Q: The target is serine acetyltransferase from Clostridia: MENTRKIYFKDNRKFLKYAILKEHEWYLYCFQKKLRAEEKATDIVSRFMYRLSKNRLGAKLGIYIPAGVFDEGLHIWHYGNIIVNAESKVGKNCMLHGDNCIGNNGKTEGCPIIGDNVDIGTGAKILGNIQIANGVKIGAGAVVVKSFLTENATIVGIPAKEIDRK

The starting design is an 82-residue minibinder: SPSYEGMSPEEREARLDELFKELDKVLKKYKKTGKVDAERYKEIQKQIAGLLDDDDRESFNQALMELLEEEGLEQILKDVNN

How does it sit?

A: All structures and binding outcomes here are computed predictions, not measurements. On binder helix 1, F20 lies against target R13, L16, K17 and I20, with E13 and D17 forming salt bridges nearby. On helix 3, F60, A63 and L67 cover target F15, L16, I20 and W26, while acidic residues pair with target R5 and K22.

Q: What do the binder swaps K21A and E70D do in trial 1?

A: Together they are predicted to be strongly beneficial, giving the new working design. K21 rests against target R13, whereas alanine has no steady contact here, which may relieve repulsion between positive charges. D70 keeps the salt bridge to target R5 and adds one to K33. Neither swap is tested alone, so the credit cannot be divided.

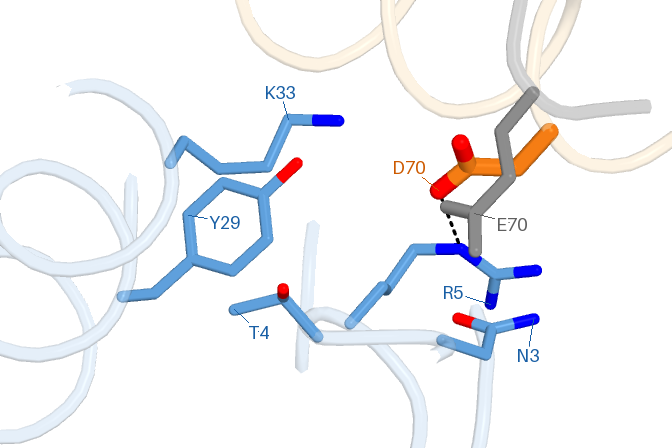
E70D near target R5, Y29 and K33, with the old side chain gray, the new one orange and target residues blue. Here and below, any dashes link polar atoms that lie close in one sampled model; the text follows the consensus of the predictions, so the two can differ.

Q: And F20L in trial 2?

A: It is computed to be highly favorable and is carried forward. Leucine keeps target L16 and K17 but gives up R13 and I20. Meanwhile, binder L16 reaches target I20, binder L67 reaches target L16, and binder D24 shifts from target N12 to R13. A smaller hydrophobic side chain may let both helices settle more closely.

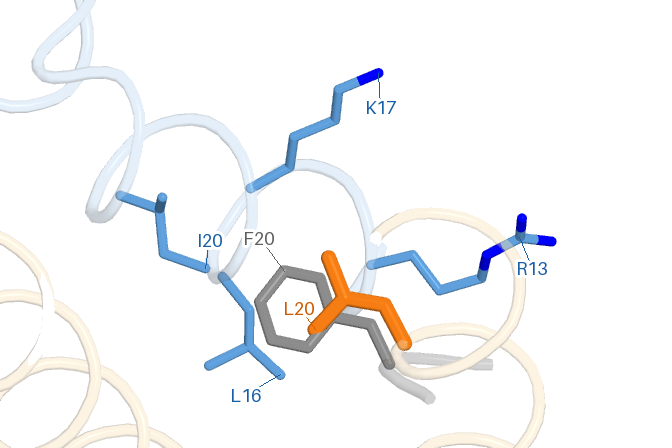
F20L among target R13, L16, K17 and I20.

Q: Trial 3 makes E66D on helix 3. What follows?

A: The swap is predicted to be beneficial and joins the working design. Both acids hydrogen-bond to target Y29. Binder S59 gains packing against target K22, while binder Q62 loses it against target W26. The shorter side chain may hold its bond with less loss of flexibility, though the contacts give no clear reason.

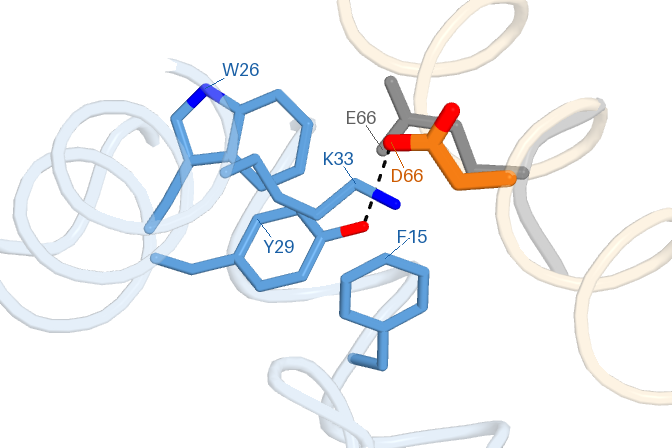
E66D near target W26, Y29 and K33.

Q: How about D17E with D56A in trial 4?

A: The pair is predicted to be neutral, so the working design stands. E17 preserves the salt bridge to target K17, while A56 loses the one to target K22, apparently at little net cost.

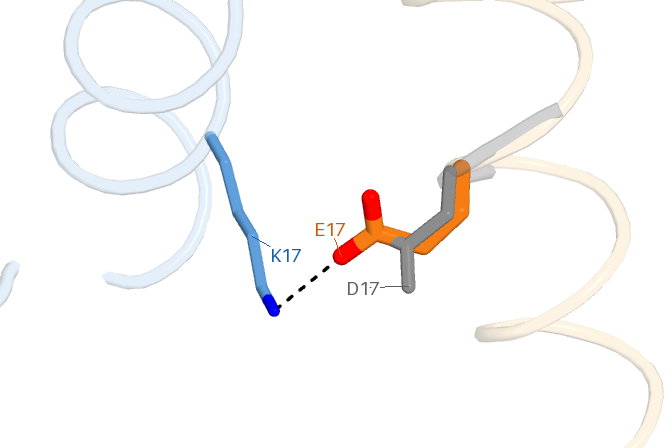
D17E beside target K17.

Q: What does L67Y do in trial 5?

A: It is computed to be unfavorable, and leucine stays. Tyrosine still meets target R5, N12 and F15 but loses L16, suggesting that the ring fits this hydrophobic patch less well than a branched side chain.

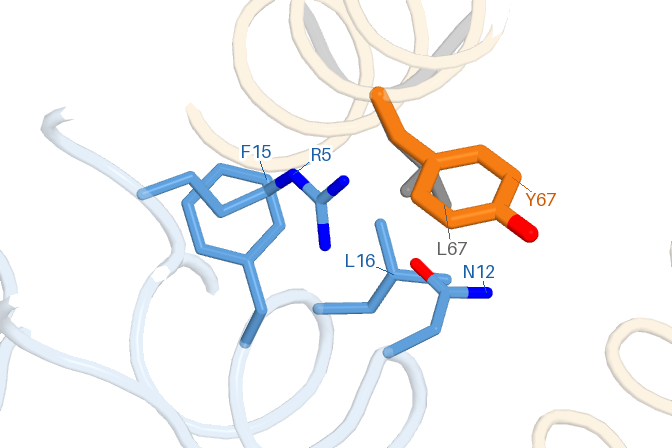
L67Y among target R5, N12, F15 and L16.

Q: And L20Q in trial 6?

A: This swap is predicted to be strongly deleterious and is dropped. Glutamine hydrogen-bonds to the backbone of target R13 but stops packing against K17, and binder L67 loses target L16. The new bond probably cannot repay the cost of placing a polar amide in a greasy site.

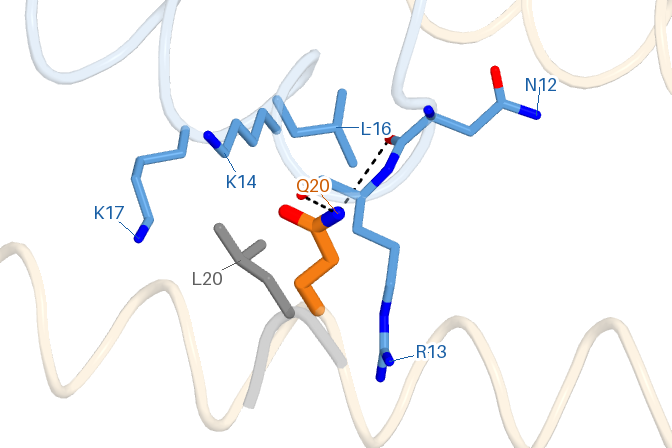
L20Q near target R13, L16 and K17.

Q: Trial 7 combines L20F and F60L. How do they fare?

A: They are computed to be highly unfavorable, and neither is kept. L60 touches target L16 and I20, as phenylalanine does. F20 regains target I20, but binder L16 and L67 lose the contacts they acquire in trial 2. That trial points to position 20 as the likely cause, although F60L may contribute.

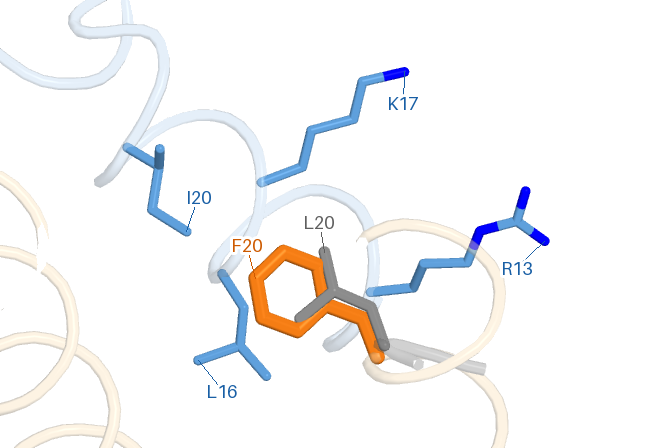
L20F among target R13, L16, K17 and I20.

Q: What about Q62E in trial 8?

A: It is predicted to be neutral and is left out. Glutamate lies against target W26, which glutamine only grazes, but the added contact brings no evident gain.

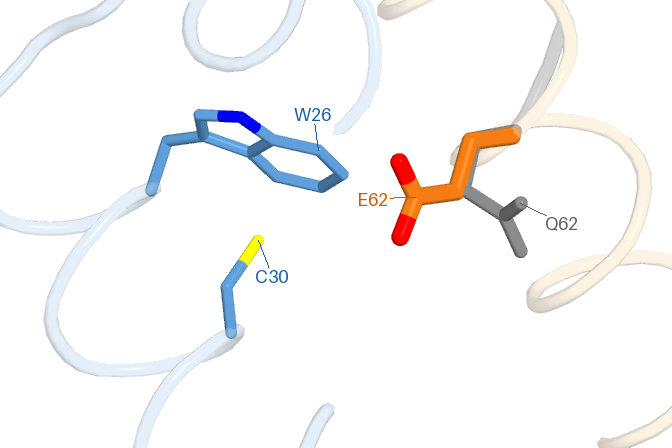
Q62E near target W26 and C30.

Q: What comes of L20Y in trial 9?

A: Tyrosine is predicted to be strongly deleterious, so L20 remains. Contacts with target L16 and K17 persist, yet binder L16 loses target I20 and binder E13 stops packing against target K17. As with phenylalanine, an aromatic ring seems to disturb its neighbors' fit.

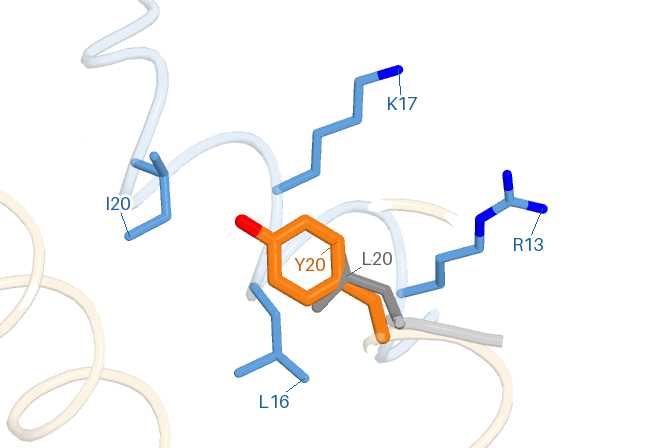
L20Y among target R13, L16, K17 and I20.

Q: And D70N in trial 10?

A: The swap is computed to be unfavorable and is set aside. Asparagine is similar in size but uncharged, so the salt bridge to target R5 gives way to glancing contact with N3 and R5. Binder L67 also loses target R5. The charge appears to matter here.

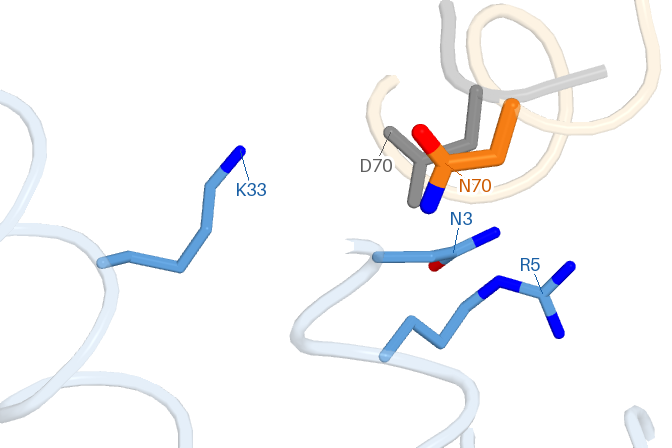
D70N near target N3, R5 and K33.

Q: Trial 11 pairs D24W with A63R. What happens?

A: The combination is predicted to be severely deleterious and is discarded. In the working design, D24 rests against target R13 and A63 against target F15 and W26. The variant cannot be placed reliably, so its contacts are unknown. Crowding by either larger residue is plausible, but neither can be singled out.

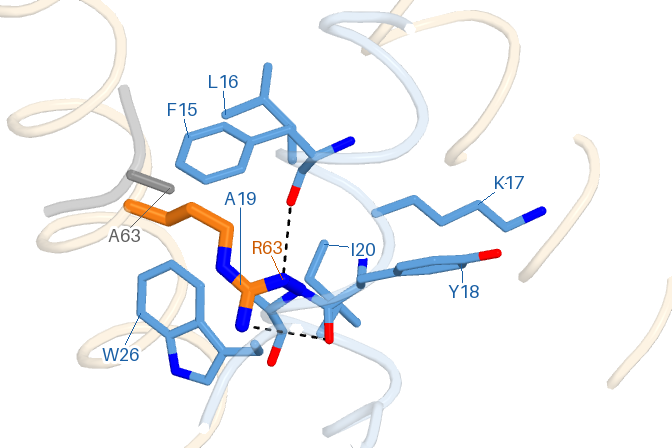
A63R near target F15, A19 and W26.

Q: How does F60H do in trial 12?

A: Histidine is predicted to be neutral, and F60 stays. The new ring keeps target I20 while losing L16, suggesting some tolerance for a smaller, more polar residue.

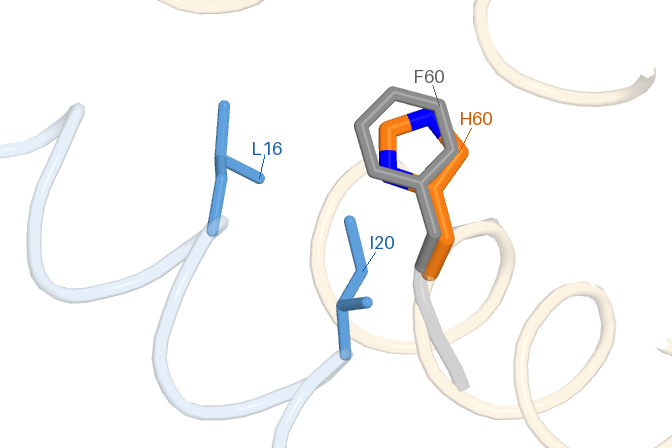
F60H beside target L16 and I20.

Q: What about D55S and S59F in trial 13?

A: Their joint effect is computed to be neutral, so neither is adopted. The binder gives up the D55 salt bridge and the S59 hydrogen bond to target K22, while F59 spreads across target K22, W26 and Y27. New packing may offset the lost polar contacts.

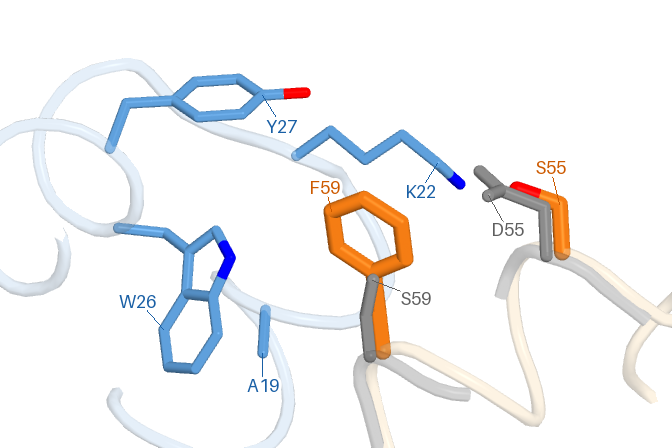
S59F and D55S near target A19, K22, W26 and Y27.

Q: And D56A alone, in trial 14?

A: It is predicted to be neutral, leaving the working design unchanged. Alanine loses the salt bridge to target K22 and only brushes I20, while binder S59 picks up target A19 and W26. As in trial 4, this bridge looks dispensable.

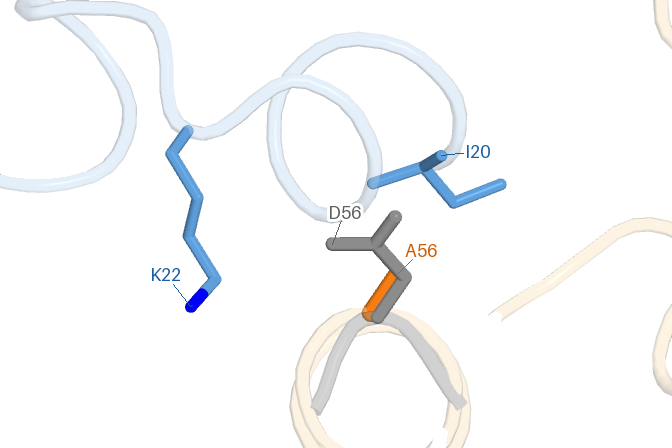
D56A near target I20 and K22.

Q: What does D55P do in trial 15?

A: Proline is predicted to be neutral and is not retained. The D55 salt bridge to target K22 disappears, as does binder S59's packing there. Proline often disrupts helices, but may be tolerated this close to the start of helix 3.

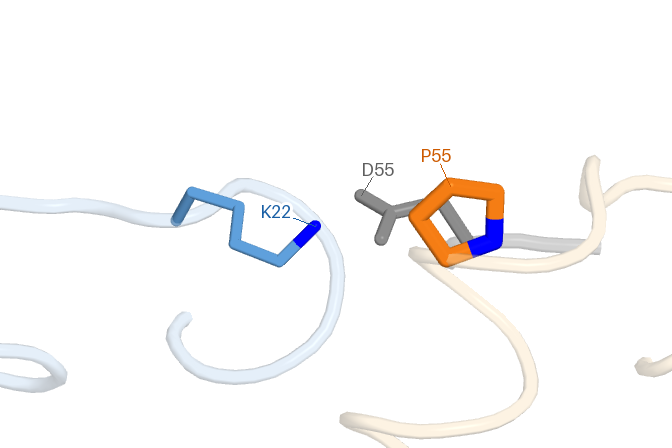
D55P beside target K22.

Q: Which design comes out best overall?

A: The working design from trial 3, carrying F20L, K21A, E66D and E70D, is computed to be far more favorable than the start, with a confidently predicted interface. Its sequence is: SPSYEGMSPEEREARLDELLAELDKVLKKYKKTGKVDAERYKEIQKQIAGLLDDDDRESFNQALMDLLEDEGLEQILKDVNN

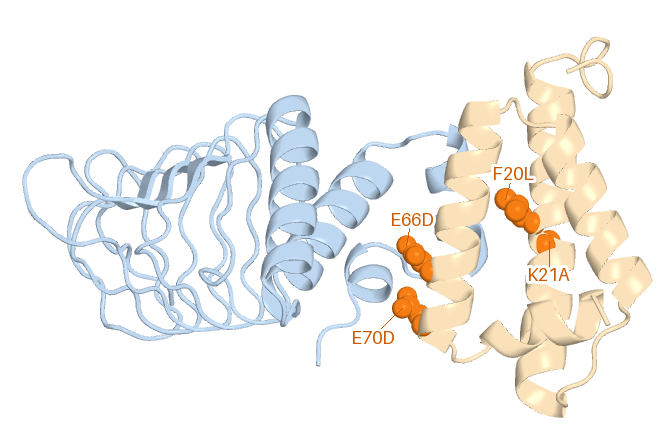
The whole final complex, with the target pale blue, the binder pale orange and side chains that differ from the start as orange spheres.

Q: What does this target want from a binder?

A: The predictions favor compact hydrophobic packing over target F15, L16, I20 and W26, supplied by binder L16, L20, L52, F60, A63 and L67. Leucine is strongly preferred at position 20 over phenylalanine, tyrosine or glutamine, and preferred at 67 over tyrosine. Position 60 accepts either phenylalanine or histidine.

Around that core, they favor aspartate at binder 66, facing target Y29, and a negative charge at 70, joining E71 against target R5. Binder E13 and D17 pair with target K17, while either acid facing target K22 appears replaceable. Alanine at binder 21 is supported only alongside E70D. The changes to avoid are aromatic or polar residues at 20, tyrosine at 67, loss of charge at 70, and bulky residues at 24 and 63 together.